Shaping a nanobody against the hydrolase TatD

A tyrosine sits on a helix of TatD, a hydrolase from Bacteroidales, with greasy side chains and charged ones for neighbors. This is the surface our nanobody is designed to meet. Nothing here has been assayed, so every structure and every effect on binding is a model's prediction.

The target: MTQYLRTGPQTMFFFNSTKDVNAHCHDRSAKLVTLDLSEYNDCKLEREDQQFMVGLHPWNTVDDEMYDTFDILSTAITDPRVVGIGEVGIDPLHGASVERQEQLLRYQLRVANEARLPVMFHIVRRYDILIKLFKELKPVASWAVHGFRSSPEVASQLADLGIYMSIGLKFNPETLKAIPRNLILLETDELPDSAIRDVITAVAQVRGRSRRVVSRVARENLRRFLNSGQKSL

The starting nanobody: QVKLQESGGGLVQPGESLTLSCAVSVRITNSSILGWYRQAPGKQREMVASIGAFDYTKYLDSVKGRFTVSRDNTKNTVKLQMNSLKPEDTAIYYCNARIFSRGSDTEYWGQGTQVTVSS

The predicted pose of the binder on its target:
């Protein structure tokens, strides 16, 4: 991923830019698209100008064998358009047992570390598992939690570890105020990519900042997140 | 240069066991797929056993229950435990490794080791 200049000229593009802000989106027309492993082979052939997060979502976990799915992950990490591992995580309300989900999550996190790729998480209720794994695995690239709506206390715990928190339209305003500015990502999730403008507006209102500042900070944060595993020799 | 070095082959009697080992000079990762193939005279090379993503194993039907593939990523090795050997298992056995990394998907083969089960 090539670095680009942060200080833009005083142009209309700069004032209205939502480019490179959306960190988590299932809209296949977006520049950064989150795909389940089962979708990757078809989608990677459709558009050469996109980047992908690829992973086995906890909702798609079962107690059956997962060999074919994880072969896809092995080949996906060879693709320079795959810029991270996600959406992965833990959800006790769906999919396989939490114990099975953690086994599958640990595997994907080891692959991410070996490939030096950042990780985007789906976490419901079990932030204790996320924190445990972070401390155990000591990832070489950044982690982020998608759709973050938990308490300011959980946000503080994640921030202490340097974990990014991705904010969509459904958020806890007190939590959003508590997240360090350098750890905020923005997302549309299941909404169209264009809805990122509404997210920027909502965040700007709560944090008392202009939409331009929110957009610029989110863009810088996303770039840092996606490049967090890169080494300079 | 990348090298896969097989060891443990030889001549055995029916019903006996052998352990094949393969030392891999390139780093084996959790995404790697490793395995063993064999080729008998006049036949095509066939997959005998593989161990891949999430340590999922596959076996040729005729060896299921008799052969066990395993790997040790810290020692960069893959092994094939061959029990209850039969004359039809006689073949040259090749180690295979498929290594995935950013921008690379490379398959490596060993030189092969002879396993002969007397008839």
């Amino acid at each position: 991923m090539t670095q680009y200049l942060r200080t833009g000229p005083q142009t209309m593009f700069f004032f209205n830019s939502t480019k490179d802000v959306n960190a988590h989106c299932h809209d296949r027309s977006a520049k950064l698209v989150t795909l389940d492993l089962s979708e990757y082979n078809d989608c990677k052939l459709e558009r050469e100008d996109q980047q992908f997060m690829v992973g086995l979502h906890p909702w798609n976990t079962v107690d059956d064998e997962m060999y074919d799915t994880f072969d896809i992950l092995s080949t996906a990490i060879t693709d320079p358009r795959v810029v991270g591992i996600g959406e992965v995580g833990i959800d006790p309300l769906h999919g396989a047992s939490v114990e099975r989900q953690e086994q599958l999550l640990r595997y994907q996190l080891r692959v991410a570390n070996e490939a030096r790729l950042p990780v985007m998480f789906h976490i419901v209720r079990r932030y204790d598992i996320l924190i445990k794994l972070f401390k155990e695995l000591k990832p070489v690239a950044s982690w982020a939690v998608h759709g973050f709506r938990s308490s300011p206390e959980v946000a503080s715990q994640l921030a202490d570890l340097g974990i990014y928190m991705s904010i969509g339209l459904k958020f806890n305003p007190e939590t959003l105020k508590a997240i360090p500015r350098n750890l905020i990502l923005l997302e549309t999730d299941e909404l169209p990519d264009s809805a990122i403008r509404d997210v920027i507006t909502a965040v700007a209102q709560v944090r008392g900042r202009s939409r331009r500042v929110v957009s610029r900070v989110a863009r810088e944060n996303l770039r840092r997140f996606l490049n967090s595993g890169q080494k300079s020799l | 240069q990348v090298k896969l070095q097989e060891s443990g082959g030889g001549l055995v009697q029916p019903g006996e066991s052998l352990t094949l080992s393969c030392a891999v000079s390139v780093r084996i990762t959790n995404s790697s797929i490793l395995g063993w193939y064999r080729q008998a005279p006049g036949k095509q090379r066939e997959m005998v056993a593989s161990i891949g993503a999430f340590d999922y194993t596959k076996y040729l039907d005729s060896v299921k229950g008799r052969f066990t593939v395993s790997r040790d990523n810290t020692k960069n090795t893959v092994k094939l435990q061959m029990n209850s050997l039969k004359p039809e298992d006689t073949a040259i056995y090749y180690c295979n490794a498929r290594i995935f990394s950013r921008g690379s998907d490379t398959e490596y083969w060993g030189q092969g080791t002879q396993v002969t089960v007397s008839s």

Numbering runs sequentially along each chain, with no antibody scheme. Every mutation is in the nanobody, and each mutant is built on and compared with the parent, the best design so far.

What does Phe54→Val do to predicted affinity? It leaves it about the same, so Phe54 stays. This CDR2 ring lies against the target's Phe70, Arg100, Gln103, Leu104 and Tyr107. Valine gives up Arg100, keeps the rest and adds Tyr67, which suggests that a smaller hydrophobic side chain can serve this largely greasy patch.

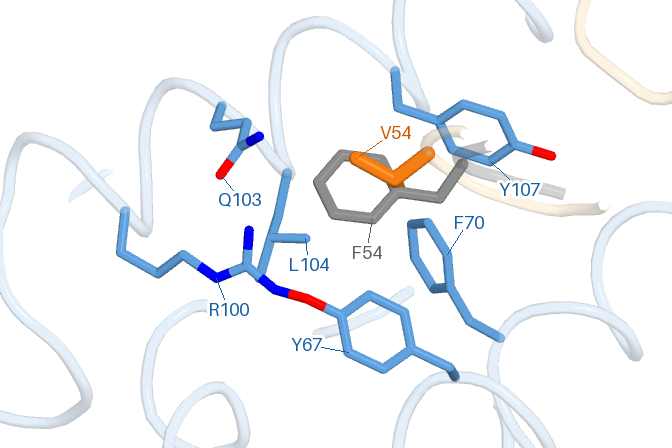
Phe54→Val among the target's Tyr67, Phe70, Leu104 and Tyr107, with the old side chain gray, the new one orange and target residues blue. Each close-up shows one of several predicted models, with close polar atoms joined by dashes; some don't hold up in repeat predictions, and the text doesn't count them.

How does a mutant with Ile33→Pro, Ala53→Tyr and Phe100→Leu compare with the parent? It is predicted to bind far more weakly and is dropped. In the parent, Ile33 grazes the target's Asp71, Ala53 meets Phe70, and the CDR3 ring Phe100 covers Ser74, Thr75, Ile77 and Thr78. The mutant cannot be placed reliably. Proline may distort the backbone or tyrosine may crowd the interface, but the causes can't be separated.

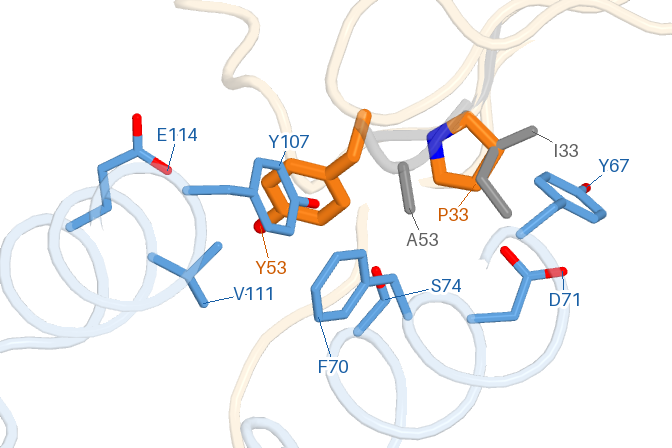
Ala53→Tyr and Ile33→Pro, laid onto the parent's pose near the target's Phe70, Asp71 and Tyr107.

Do Phe54→Met, Phe100→Trp and Gly103→Val make the nanobody less sticky? Yes, far less in the model, and no trustworthy pose emerges. Both interface phenylalanines change, along with a CDR3 glycine whose backbone hydrogen-bonds to that of the target's Thr78. Valine might resist the glycine's conformation, though any of the mutations could be responsible. The parent stays.

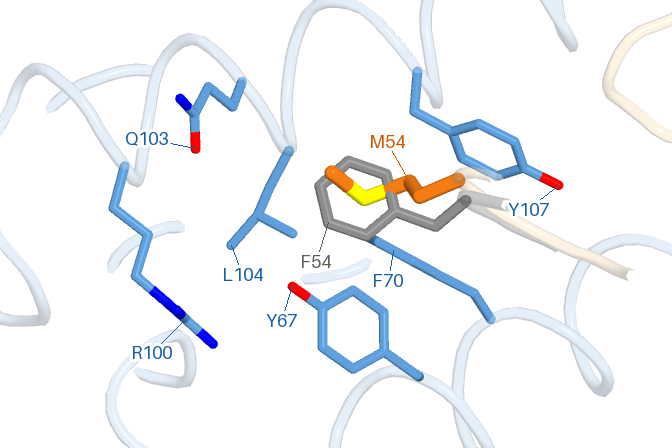
Phe54→Met beside the target's Phe70, Gln103, Leu104 and Tyr107.

For predicted binding, is Asn30→Ser an improvement or a regression? An improvement, and it becomes the parent. In CDR1, Asn30 makes backbone hydrogen bonds with the target's Tyr107 and Glu114, bonds further to Glu114, and leans against Arg110 and Glu114. Serine keeps the bonds and sheds the packing. Perhaps a small polar side chain simply fits more comfortably against this helix.

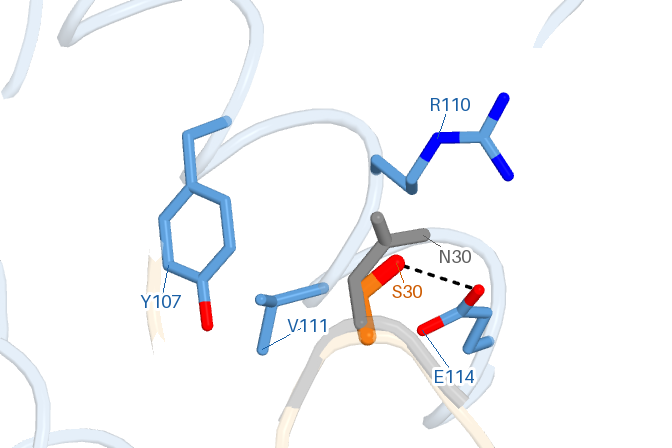
Asn30→Ser next to the target's Tyr107, Arg110 and Glu114.

What do Phe54→Glu and Tyr56→Leu do to computed affinity? They reduce it, and neither is kept. Glutamate forms a salt bridge with the target's Arg100 and still touches Tyr107, but loses Phe70, Gln103, Leu104 and a backbone hydrogen bond to Tyr107. Leucine meets Tyr67 as the tyrosine does. The salt bridge probably fails to repay the lost hydrophobic contact, although the leucine may share the blame.

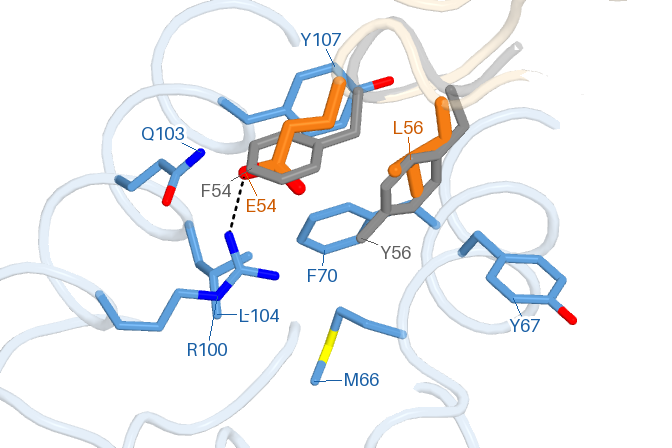
Phe54→Glu and Tyr56→Leu near the target's Tyr67, Phe70, Arg100 and Tyr107.

How does Ser31→Arg bind compared with the parent? Far more weakly, the model predicts, so serine stays. This CDR1 residue nestles against the target's Ser74 and makes a backbone hydrogen bond with it. With arginine there is no dependable pose, most likely because a long, charged side chain has no room here.

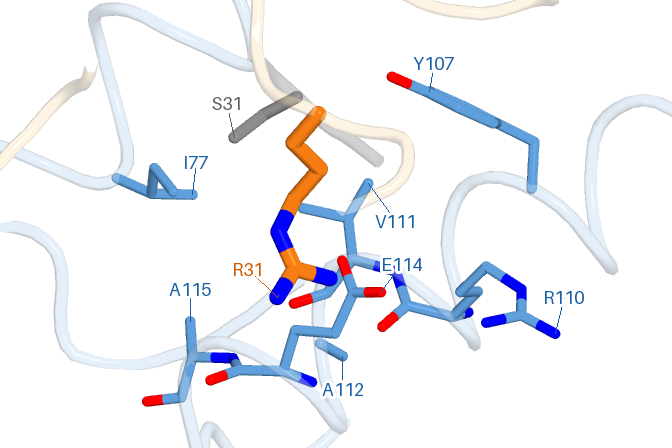
Ser31→Arg, laid onto the parent's pose near the target's Ile77, Val111 and Glu114.

With Gly52→Val and Tyr56→Phe, does the nanobody become less sticky? No, it is predicted to be stickier, and both go forward. Gly52 has no steady contact, while valine reaches the target's Tyr67. Tyr56 rests on Tyr67, while phenylalanine lies against Met66, Phe70, Leu104 and Tyr107. Nearby, the nanobody's Lys58 gains a salt bridge to Asp68, and Ala53 and Phe54 let go of Phe70. Adding carbon and removing a hydroxyl plausibly suit this oily patch, but the credit belongs to the pair.

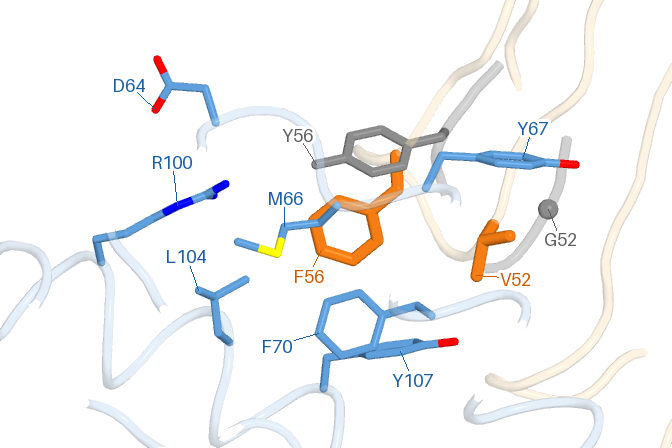
Tyr56→Phe and Gly52→Val among the target's Met66, Tyr67, Phe70, Leu104 and Tyr107.

Taken together, are Ile51→Thr, Asp55→Tyr and Ser104→Asn a step forward or back? Neither: predicted binding is on par, and the parent stays. Position 55 in CDR2 trades a hydrogen bond with the target's Gln103 for one with Arg110, plus contact with Tyr107, apparently an even exchange. Positions 51 and 104 only brush the target's Tyr67 and Thr78, before and after.

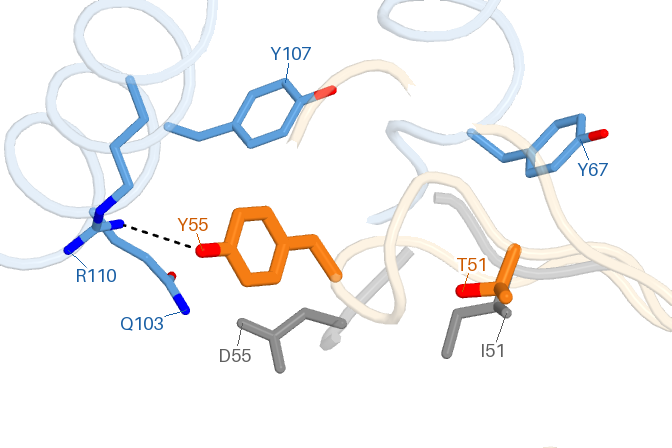
Asp55→Tyr and Ile51→Thr with the target's Tyr67, Gln103, Tyr107 and Arg110.

What happens to modelled affinity with Ser31→Asn, Val52→Tyr and Phe100→Leu? It falls steeply, and the mutant is discarded. Tyr52 extends from the target's Tyr67 to Phe70 and Asp71, hydrogen-bonding with the aspartate. But Asn31 leaves Ser74 and Val111 for Ile77, Leu100 loses Thr75 and Ile77, and the nanobody's Ser30 loses its backbone bonds to Tyr107 and Glu114. Extra bulk at 31 may unseat CDR1, which would fit the arginine result, though it isn't isolated here.

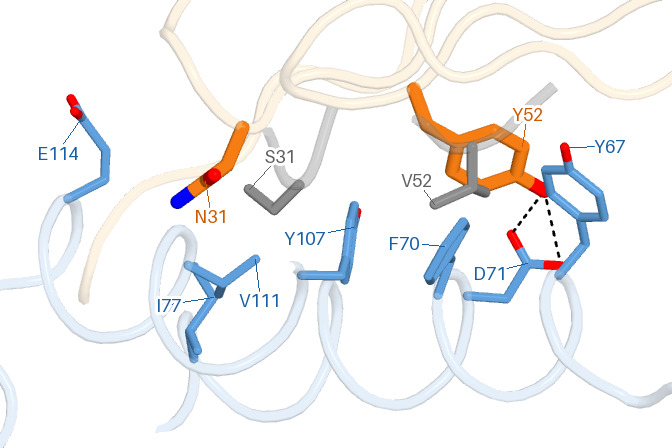
Ser31→Asn and Val52→Tyr near the target's Tyr67, Phe70, Asp71 and Ile77.

How does the mutant carrying Asp55→Glu, Ser101→Thr and Ser104→Gln bind? More tightly than the parent in the model, so all three are carried forward. Asp55 hydrogen-bonds to the target's Gln103, whereas the longer glutamate forms a salt bridge with Arg100. This time the nanobody's Phe54 remains, and it gains contact with Leu104. The two CDR3 positions still just skim the target around Thr78, so the salt bridge is the likeliest explanation, though it is not tested alone.

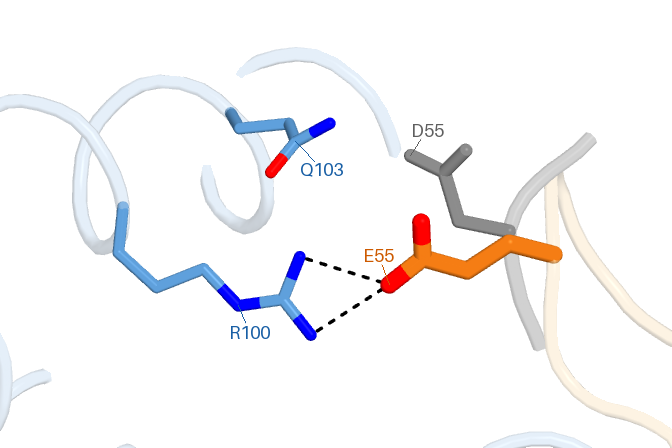
Asp55→Glu with the target's Arg100 and Gln103.

Does Ala53→Gly make the nanobody less sticky? No, it is predicted to be about equally sticky, and alanine stays. Removing the methyl group leaves only a faint touch on the target's Tyr107. The nanobody's Phe54 slips off Gln103 and Leu104 while Glu55 picks up Gln103, so the changes may cancel.

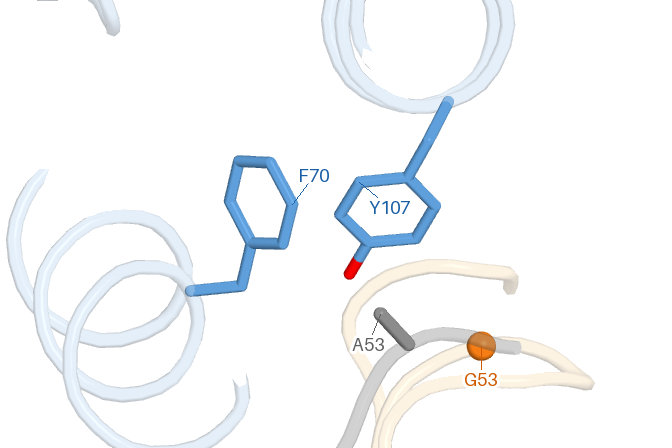
Ala53→Gly beside the target's Phe70 and Tyr107.

Is Asp105→Trp a gain or a loss for predicted binding? A large loss, so it is not kept. The CDR3 aspartate hardly reaches the target's Thr78. Tryptophan presses against Ser74, Ile77 and Thr78 and hydrogen-bonds to the Ser74 backbone, but the nanobody shifts, and its Ser30 and Ser31 lose their backbone bonds to Tyr107, Glu114 and Ser74. The big ring seems to win its contacts by displacing more valuable ones.

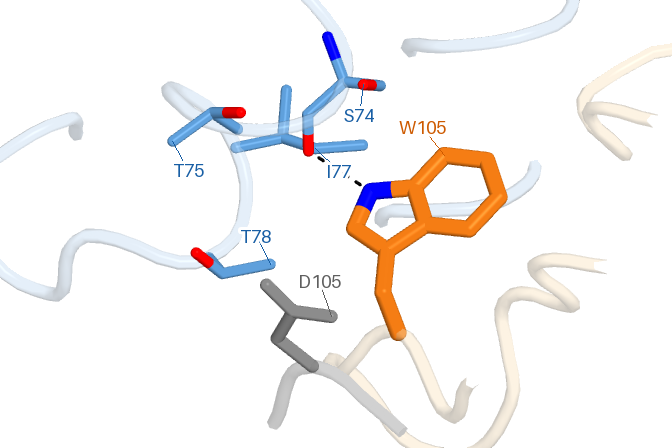
Asp105→Trp against the target's Ser74, Thr75, Ile77 and Thr78.

What do Thr29→Leu and Ile99→Leu do to predicted affinity? They leave it essentially alone, and the parent stays. In CDR1, leucine turns a glancing contact with the target's Glu114 into real packing, but a greasy side chain probably earns little beside a charged one. Position 99 makes no lasting contact either way.

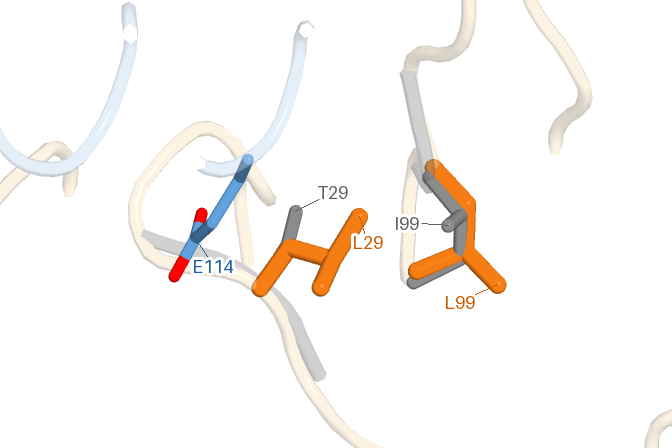
Thr29→Leu and Ile99→Leu, with the target's Glu114.

How does Thr29→Leu combined with Ala53→Gly compare? It is predicted to bind much as the parent does, and neither mutation is adopted. Leucine again settles against the target's Glu114, and glycine again eases off Tyr107. Both positions appear to tolerate these swaps without profiting from them.

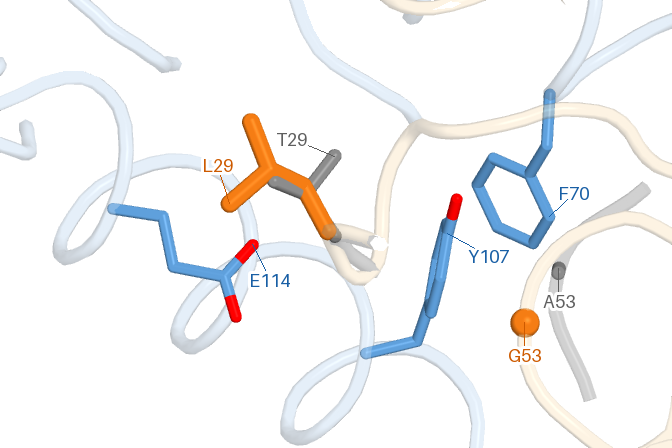
Ala53→Gly and Thr29→Leu with the target's Phe70, Tyr107 and Glu114.

The best design carries Asn30→Ser, Gly52→Val, Asp55→Glu, Tyr56→Phe, Ser101→Thr and Ser104→Gln. It is predicted to bind far better than the start, with a confidently modelled interface.

Its sequence: QVKLQESGGGLVQPGESLTLSCAVSVRITSSSILGWYRQAPGKQREMVASIVAFEFTKYLDSVKGRFTVSRDNTKNTVKLQMNSLKPEDTAIYYCNARIFTRGQDTEYWGQGTQVTVSS

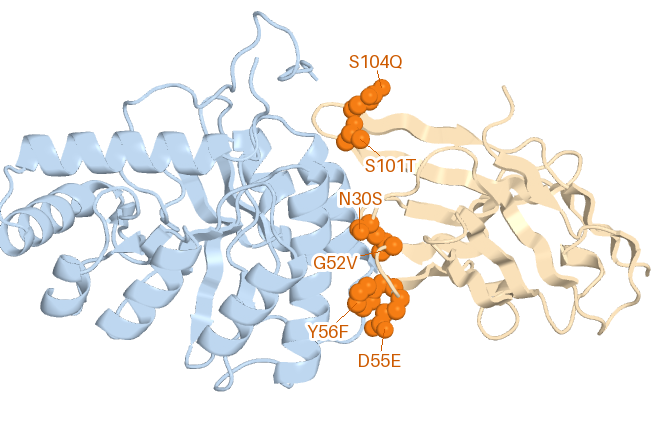
The final complex, with the target pale blue, the nanobody pale orange and side chains that differ from the start as orange spheres.

So what does this target want? The predictions favor hydrophobic side chains in CDR2, with Val52, Phe54 and Phe56 covering the target's Met66, Tyr67, Phe70, Leu104 and Tyr107. Charges fit around that patch, where the nanobody's Glu55 pairs with Arg100 and its Lys58 with Asp68. In CDR1 they favor small serines at 30 and 31, whose backbone bonds hold the target's Tyr107, Glu114 and Ser74.

In CDR3, the favored design keeps Phe100 across the target's helix from Ser74 to Thr78, Gly103 bonded to the Thr78 backbone, and Arg102 bonded to the backbone of Ile77, Asp79 and Val82. None of these is changed alone, so their individual worth is uncertain. The predictions argue against bulk at nanobody positions 31 and 105 and, more tentatively, against a charge at 54 or any new contact bought at the cost of CDR1's backbone hydrogen bonds.